The starting design was a 126-residue nanobody against the major exported protein from Alphaproteobacteria. It sat with all three CDRs on a surface formed by the target's strands, neighbouring loops and the end of a helix. All structures and binding outcomes described here were computed, and none was measured.

Target sequence: MAVSVFMKLDGIEGESTDEKHKNEIKLNSCSFSAHNSSAYNNSSKTVSKGQAMMADIAFTKEADKTSVALFKACASGKVIPKAKISFQTNVGDDKKIDFLVYELDNVVVNNYNFSAAHDADESGSLTYAKIRQVYDQRDEKGTSTGKVEGFFDVLLNKAG

Starting nanobody: AVQLQASGGGFVQPGGSLRLSCAASGFTVSEYIVGWFRQAPGKEREFVSAILGPAGHTVYADSVKGRFTISRDNSKNTVYLQMNSLRAEDTATYYCARLRLQLHSDLGGTFSNPVWGQGTQVTVSS

Co-folded model of the target and the binder:
């Protein structure tokens, strides 16, 4: 199953010509992680409460016209009101659908890296005040059978 | 040069109101996270409220929700904290700051790398 990944950042237009993601930023990779930590204290005979740690969203891409804008966004630390990352797959001969979407509020480009070895490759990361995930469930024919969604609000420390 | 100037503190009776101002220069307040912190004598500086980026989302510490309102006037590049129904425990030096959001939940959605303004004293007593 081939997956295409598109990132839309408010105020930053990329070079995508995809019918559903025109002018978005095409990504080579995108990753997100969260974990919970806890520890046992032998002296007190207690377990510290586990705490969720939300990671930045990390991405890689080939250089395009957004390279300058992403550098400026990272260097300034300005808040981008909304971002969206869409994961697209082919469900038929010529039909594409977004099966997973991340919606982000109050985003900052936290890191920006550029490397020109064999290709002009870039990487970066995003912080966010809220993340919402929407997964579109599909049957074996590729027909939507419903959507599953959840969110985490970093400022409220609240999931739903 | 990035500068923030807090003002509007004073003496007030319990149940009274004050409005604090944070005038900023060297950056546009609507493009960043700007917030208020306070520090009572003998205590650590604690988060009060913040207003985030162009969308203007607001967040409040639990202790001030419903009583304090953060706002801004972009034409004056100024952030305000309207403090109503003041209590003795609100007595503190109040600071405004430009902030970055820090992603770890062991402290809640904490803010980091502050650029601080000078503080303004708020005293709530009979």
């Amino acid at each position: 199953m081939a997956v295409s990944v598109f990132m839309k950042l408010d105020g930053i237009e990329g070079e995508s010509t995809d019918e559903k993601h025109k002018n978005e930023i095409k990504l080579n990779s995108c990753s997100f992680s969260a974990h919970n930590s806890s520890a046992y204290n032998n002296s007190s005979k207690t377990v510290s409460k586990g705490q969720a740690m939300m990671a930045d969203i990390a991405f890689t891409k080939e250089a395009d016209k957004t390279s300058v804008a992403l550098f400026k966004a990272c260097a300034s630390g300005k808040v981008i009101p909304k971002a969206k990352i869409s994961f697209q797959t082919n469900v038929g001969d010529d039909k594409k659908i977004d099966f997973l979407v991340y919606e982000l509020d109050n985003v900052v480009v936290n890191n920006y890296n550029f490397s020109a070895a064999h290709d002009a490759d870039e990487s970066g990361s995003l912080t966010y005040a809220k993340i919402r995930q929407v997964y579109d469930q599909r049957d074996e024919k590729g027909t939507s059978t419903g959507k599953v969604e959840g969110f985490f609000d970093v400022l409220l420390n609240k999931a739903g | 040069a990035v500068q923030l100037q807090a003002s509007g503190g004073g003496f007030v009776q319990p149940g009274g109101s004050l409005r604090l101002s944070c005038a900023a220069s060297g950056f546009t307040v609507s493009e960043y996270i700007v917030g208020w912190f306070r520090q009572a004598p003998g205590k650590e500086r604690e988060f009060v409220s913040a207003i985030l980026g162009p969308a203007g989302h607001t967040v409040y510490a639990d202790s001030v929700k419903g009583r304090f309102t953060i706002s801004r006037d972009n034409s004056k590049n100024t952030v305000y904290l309207q403090m109503n129904s003041l209590r003795a425990e609100d007595t503190a030096t109040y600071y405004c700051a430009r902030l970055r959001l820090q992603l770890h939940s062991d402290l809640g959605g904490t803010f980091s790398n502050p650029v601080w303004g000078q503080g303004t004293q708020v005293t709530v007593s009979s």

Numbering runs sequentially along each chain and follows no antibody scheme. In CDR1, Glu31 formed a salt bridge with target Lys78 and a backbone hydrogen bond with target Val79, while Tyr32 and Ile33 lay along the same loop. From CDR2, Pro54 rested on target Val79 and Pro81, Leu52 met target Asn106 and Leu155, and Val59 also touched that leucine. In CDR3, Arg100 hydrogen-bonded to target Asn110, Leu101 and Leu103 covered the strand around target Tyr128, and Phe111 leaned on target Leu155. Each round changed the parent, meaning the best design up to that point.

## Round 1: R100G+Q102Y+L103I

Together, R100G+Q102Y+L103I were predicted to weaken binding greatly, so the starting design remained the parent. Glycine removed the side chain that had bonded to target Asn110, and isoleucine altered the shape presented to target Thr127, Tyr128 and Val154. Binder Gln102 had made no lasting contact. The variant could not be placed reliably, and no single change could be blamed.

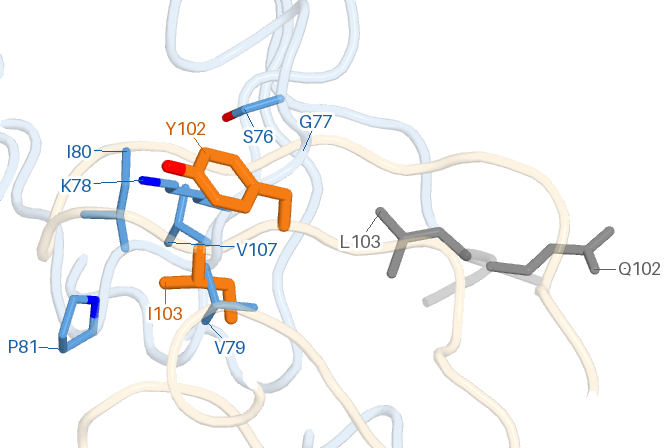
L103I and Q102Y overlaid on the parent's pose near target Lys78, Val79 and Pro81, with old side chains in gray, new ones in orange and target residues in blue. Here and below, any dashes link polar atoms that lie close in one sampled model; the discussion ignores those that don't recur across predictions.

## Round 2: V59W+S105W+L107V

Predicted binding fell sharply with V59W+S105W+L107V, and the set was dropped. Binder Val59 had rested on target Leu155, while Ser105 and Leu107 only grazed target Met53 and Gln51, respectively. Two tryptophans may have been too bulky, but there was no trustworthy model of the complex to check this against.

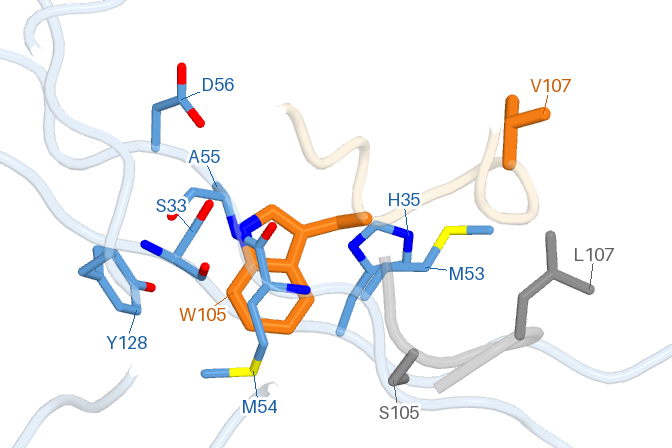
S105W and L107V on the parent's pose, near target Met53, Met54 and Asp56.

## Round 3: A55L+Q102S

The pair A55L+Q102S was predicted to strengthen binding greatly and became the parent. Binder Ala55 had lacked a steady partner, whereas the longer leucine reached target Pro81. At binder position 102, serine brushed target Thr127, where glutamine had made no regular contact. Covering the nonpolar proline ring was a plausible source of the gain, although neither change was tested alone.

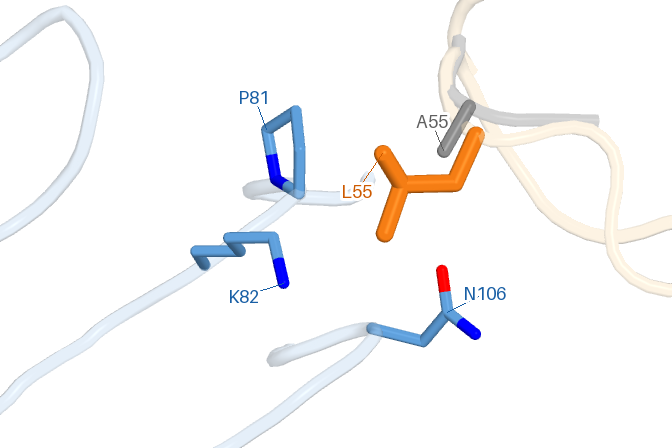
A55L beside target Pro81, Lys82 and Asn106.

## Round 4: S102T+F111V

With S102T+F111V, modelled binding was much weaker, and the parent stood. Binder Phe111 had lain against target Leu155, while Ser102 was only just in reach of target Thr127. Valine is also hydrophobic but may have been too short to replace the ring. The variant's placement was uncertain, and an effect of the threonine could not be excluded.

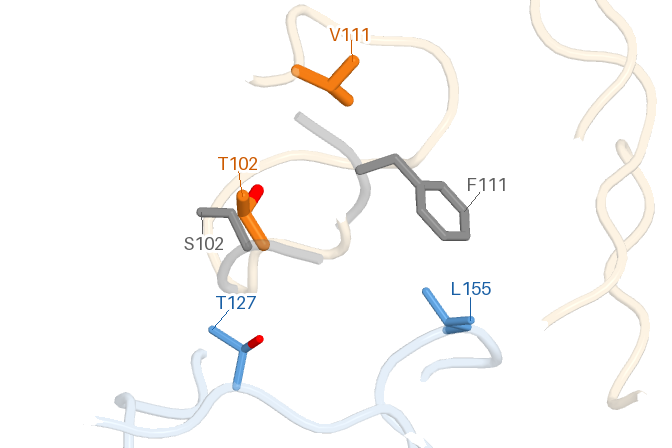
S102T and F111V with target Thr127 and Leu155.

## Round 5: L101G

On its own, L101G was predicted to weaken binding severely and was not kept. In the parent, Leu101 covered target Thr127, Tyr128 and Ala129, and its backbone hydrogen-bonded to that threonine. No convincing complex emerged with glycine, which probably both emptied this nonpolar contact and loosened CDR3.

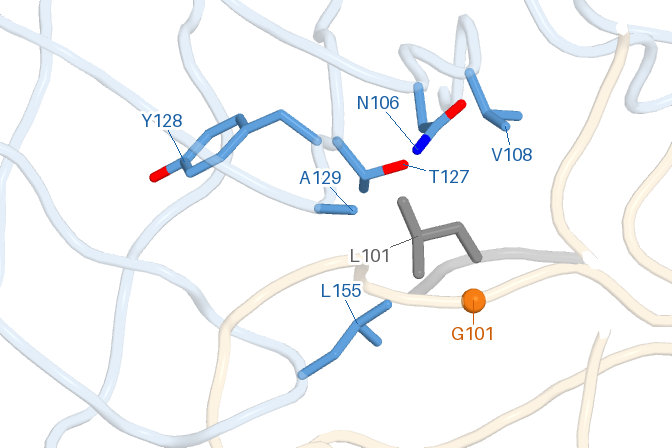
L101G superimposed on the parent's pose, facing target Val108, Thr127, Tyr128 and Ala129.

## Round 6: H57T

H57T strengthened predicted binding and was carried forward. This CDR2 residue hydrogen-bonded to target Asn106 both as histidine and as threonine, so the contacts did not explain the gain. The smaller polar residue may simply have fitted more comfortably.

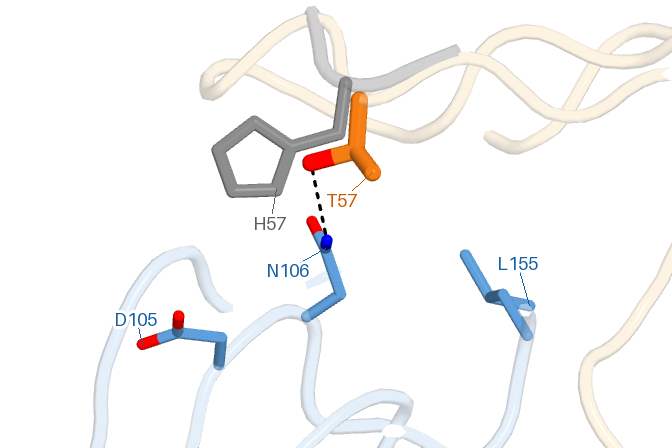
H57T next to target Asp105, Asn106 and Leu155.

## Round 7: L101V

A large loss in predicted binding followed L101V, leaving the parent in place. Binder Leu101 had touched target Val108 as well as Thr127 through Ala129. Valine only skimmed target Thr127 and lost the backbone hydrogen bond, and neighbouring binder Arg100 came away from target Val108. Taken with the glycine result, this suggested that the site needed leucine's reach and shape as well as its hydrophobicity.

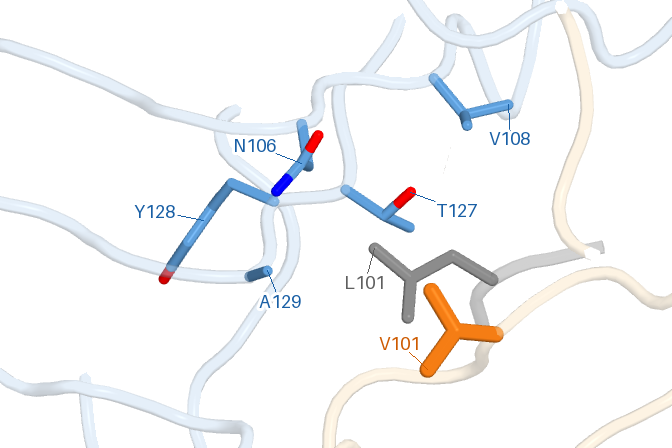
L101V opposite target Val108, Thr127, Tyr128 and Ala129.

## Round 8: G53R

G53R was predicted to make binding far weaker and was discarded. Binder Gly53 had sat in faint contact with target Val79, and the arginine variant found no well-defined position on the target. A long, charged side chain may have crowded this spot, or CDR2 may have relied on a backbone shape that glycine adopts easily.

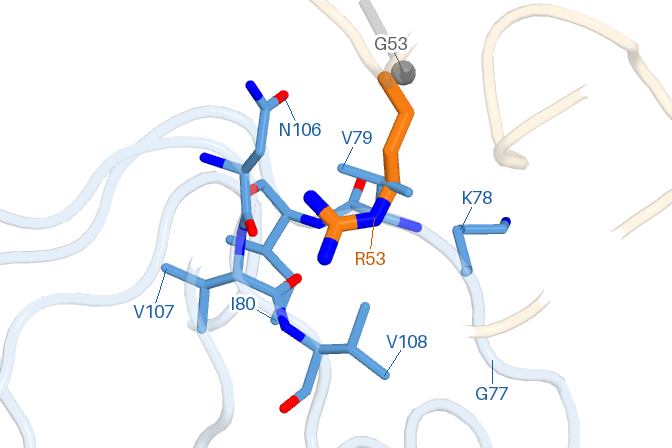
G53R laid onto the parent's pose near target Lys78, Val79 and Asn106.

## Round 9: I33V+L52A+G53H

Combining I33V+L52A+G53H weakened computed binding greatly, and the parent was retained. Two changes trimmed binder side chains in the interface: Ile33 on target Val79, and Leu52 on target Asn106 and Leu155. The third again put bulk in place of binder Gly53. Lost packing and crowding were both possible, but without a dependable structure or separate tests they could not be told apart.

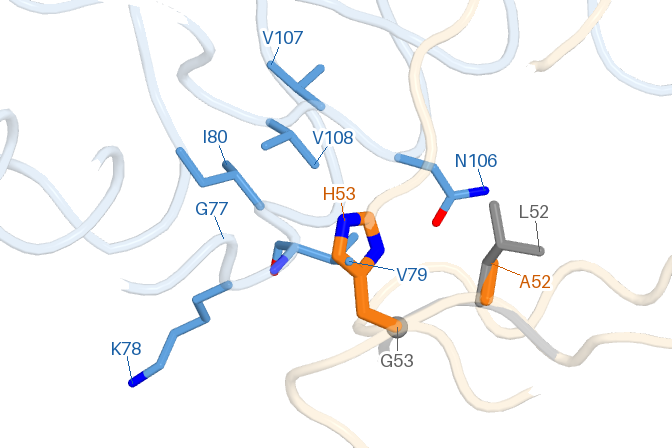
G53H and L52A on the parent's pose, alongside target Val79, Asn106 and Val108.

## Round 10: P54Y+L103M+T110P

The variant P54Y+L103M+T110P was predicted to bind more strongly and took over as parent. Binder Pro110 settled against target Val154 and Leu155, which threonine had scarcely reached. Binder Met103 kept leucine's contacts with target Met54, Thr127, Tyr128 and Val154 but gave up Ala55, and binder Tyr54 stayed on target Pro81 while leaving Val79.

Elsewhere, the backbone of binder Leu101 now bonded to target Asn110, and binder Tyr32 lost its packing against target Ser76. Proline may have helped by covering a hydrophobic patch and stiffening CDR3, but the gain could be assigned only to the three changes together.

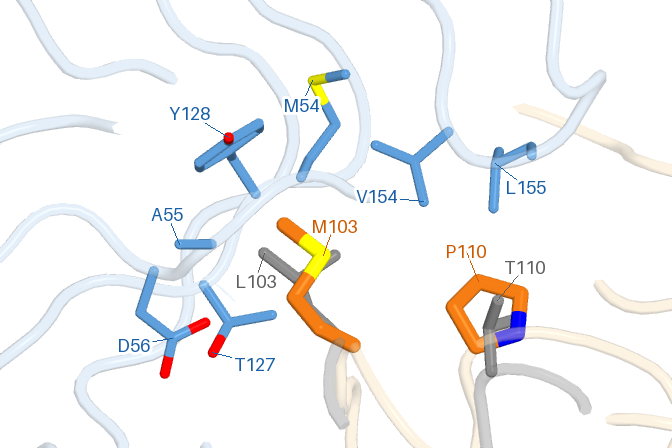
L103M and T110P among target Met54, Tyr128, Val154 and Leu155.

## Round 11: Y32L+L101I+F111M

Binding was predicted to weaken drastically with Y32L+L101I+F111M, so none of these was adopted. The binder lost aromatic rings that had lain on target Gly77 and Lys78 and on target Leu155. Isoleucine at binder position 101 also branched close to the backbone, as valine had. The complex could not be modelled with confidence even though all three replacements were hydrophobic, suggesting that shape mattered at one or more of these sites.

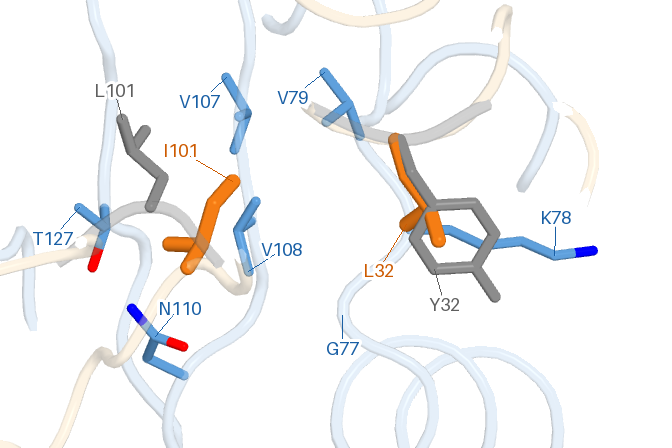
L101I and Y32L overlaid on the parent's pose, with target Gly77, Lys78, Val108 and Thr127.

## Round 12: E31R+L101K

E31R+L101K brought a steep drop in predicted binding and was set aside. Arginine put a positive charge where binder Glu31 had paired with target Lys78, and lysine put another where binder Leu101 had covered target Val108 and Ala129. Charge repulsion and the cost of burying a charge were both reasonable explanations, though no reliable arrangement emerged to support either.

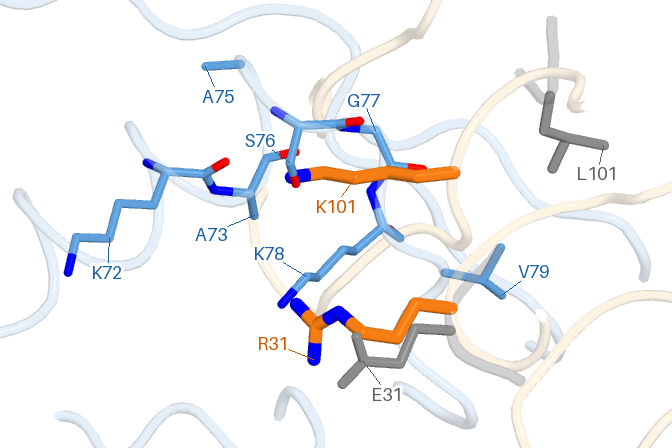
L101K and E31R placed on the parent's pose, near target Ser76, Lys78 and Val79.

## Round 13: S102R

S102R left predicted binding essentially unchanged, and the parent kept its serine. That serine had lightly touched target Asn110 and Thr127, whereas arginine lay more fully against Asn110. The closer contact brought no clear benefit, perhaps because it was offset by the cost of ordering a flexible side chain.

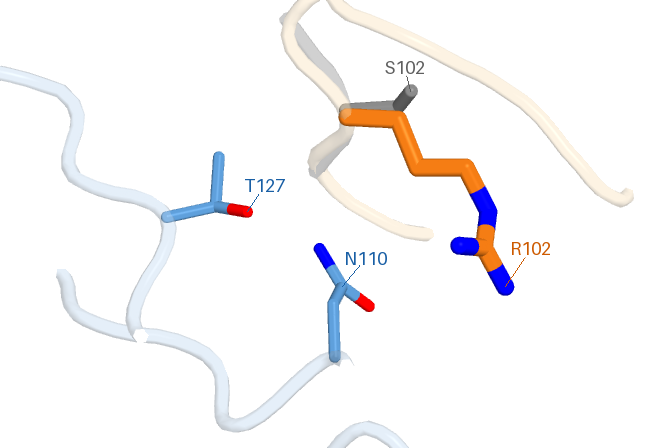
S102R by target Asn110 and Thr127.

## Round 14: R100K

R100K was predicted to weaken binding, so arginine stayed. Binder Arg100 had hydrogen-bonded to target Asn110 and to the backbone of target Cys74 and Val109, while lying against Val108. Lysine retained only a glancing contact with Asn110. Binder Leu101 also lost its contacts with target Val108 and Asn110, although binder Tyr32 gained a hydrogen bond to the backbone of target Ser76. Since the charge was conserved, the likely difference was arginine's flat guanidinium group, which can donate hydrogen bonds in several directions.

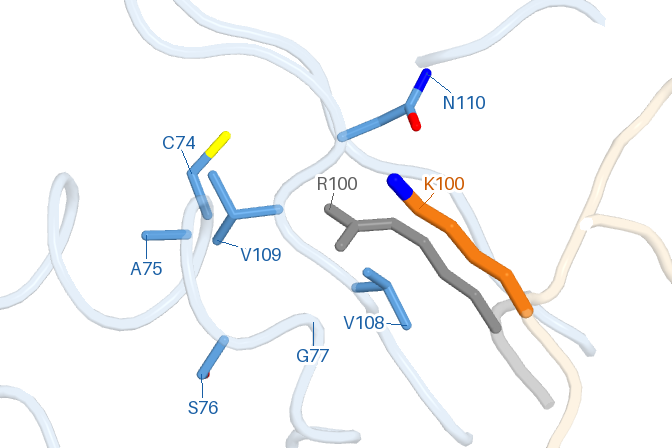
R100K with target Cys74, Val108, Val109 and Asn110.

## Round 15: L52Q

Modelled binding became much weaker with L52Q, which was not retained. Binder Leu52 had nestled against target Asn106 and Leu155, and the glutamine variant had no clearly defined binding position. A polar amide was probably a poor partner for the target leucine. The earlier set containing L52A was also consistent with a need for nonpolar bulk here.

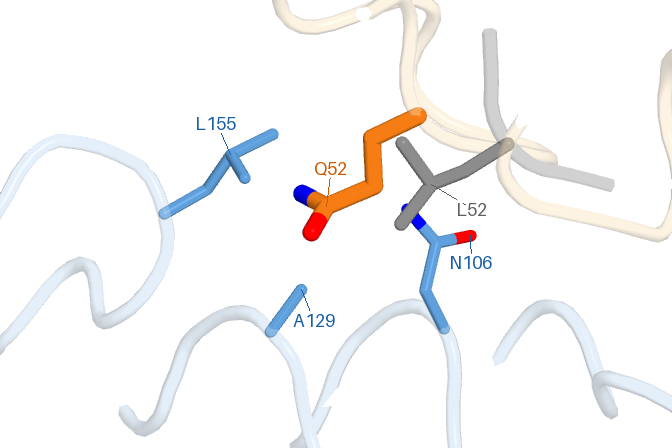
L52Q superimposed on the parent's pose beside target Asn106, Ala129 and Leu155.

## The best design and what the target favors

The best design was the parent from round 10, carrying P54Y+A55L+H57T+Q102S+L103M+T110P. It was predicted to bind far more strongly than the start, and its interface was modelled with confidence.

Final nanobody: AVQLQASGGGFVQPGGSLRLSCAASGFTVSEYIVGWFRQAPGKEREFVSAILGYLGTTVYADSVKGRFTISRDNSKNTVYLQMNSLRAEDTATYYCARLRLSMHSDLGGPFSNPVWGQGTQVTVSS

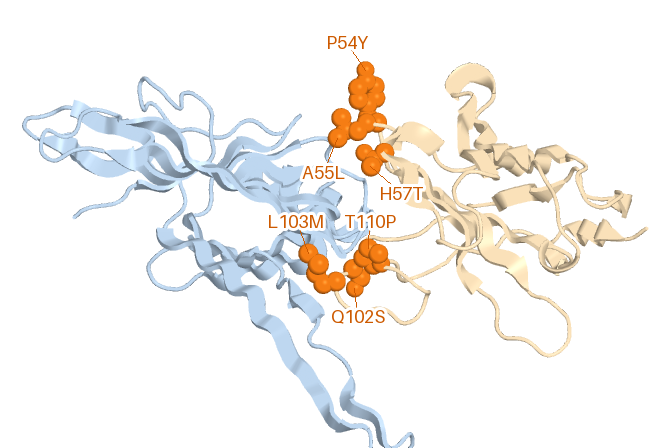
The whole final complex, with the target in pale blue, the binder in pale orange and side chains that differ from the start as orange spheres.

The predictions favored a binder anchored by Arg100, bonding to the target's backbone and Asn110, and by Leu101, covering target Val108 and Thr127 through Ala129. Single changes also supported a nonpolar leucine at binder position 52, glycine at 53 and a small polar threonine at 57, facing target Asn106. Binder position 102 accepted serine or arginine about equally.

Less directly, combined changes favored binder Tyr54 and Leu55 over target Pro81, and binder Met103, Pro110 and Phe111 around the hydrophobic patch at target Val154 and Leu155. They also supported keeping the binder's acidic Glu31 and aromatic Tyr32 beside target Lys78. The predictions argued against shortening the binder's Leu101, making Leu52 polar, adding bulk at Gly53, or treating lysine as a substitute for Arg100.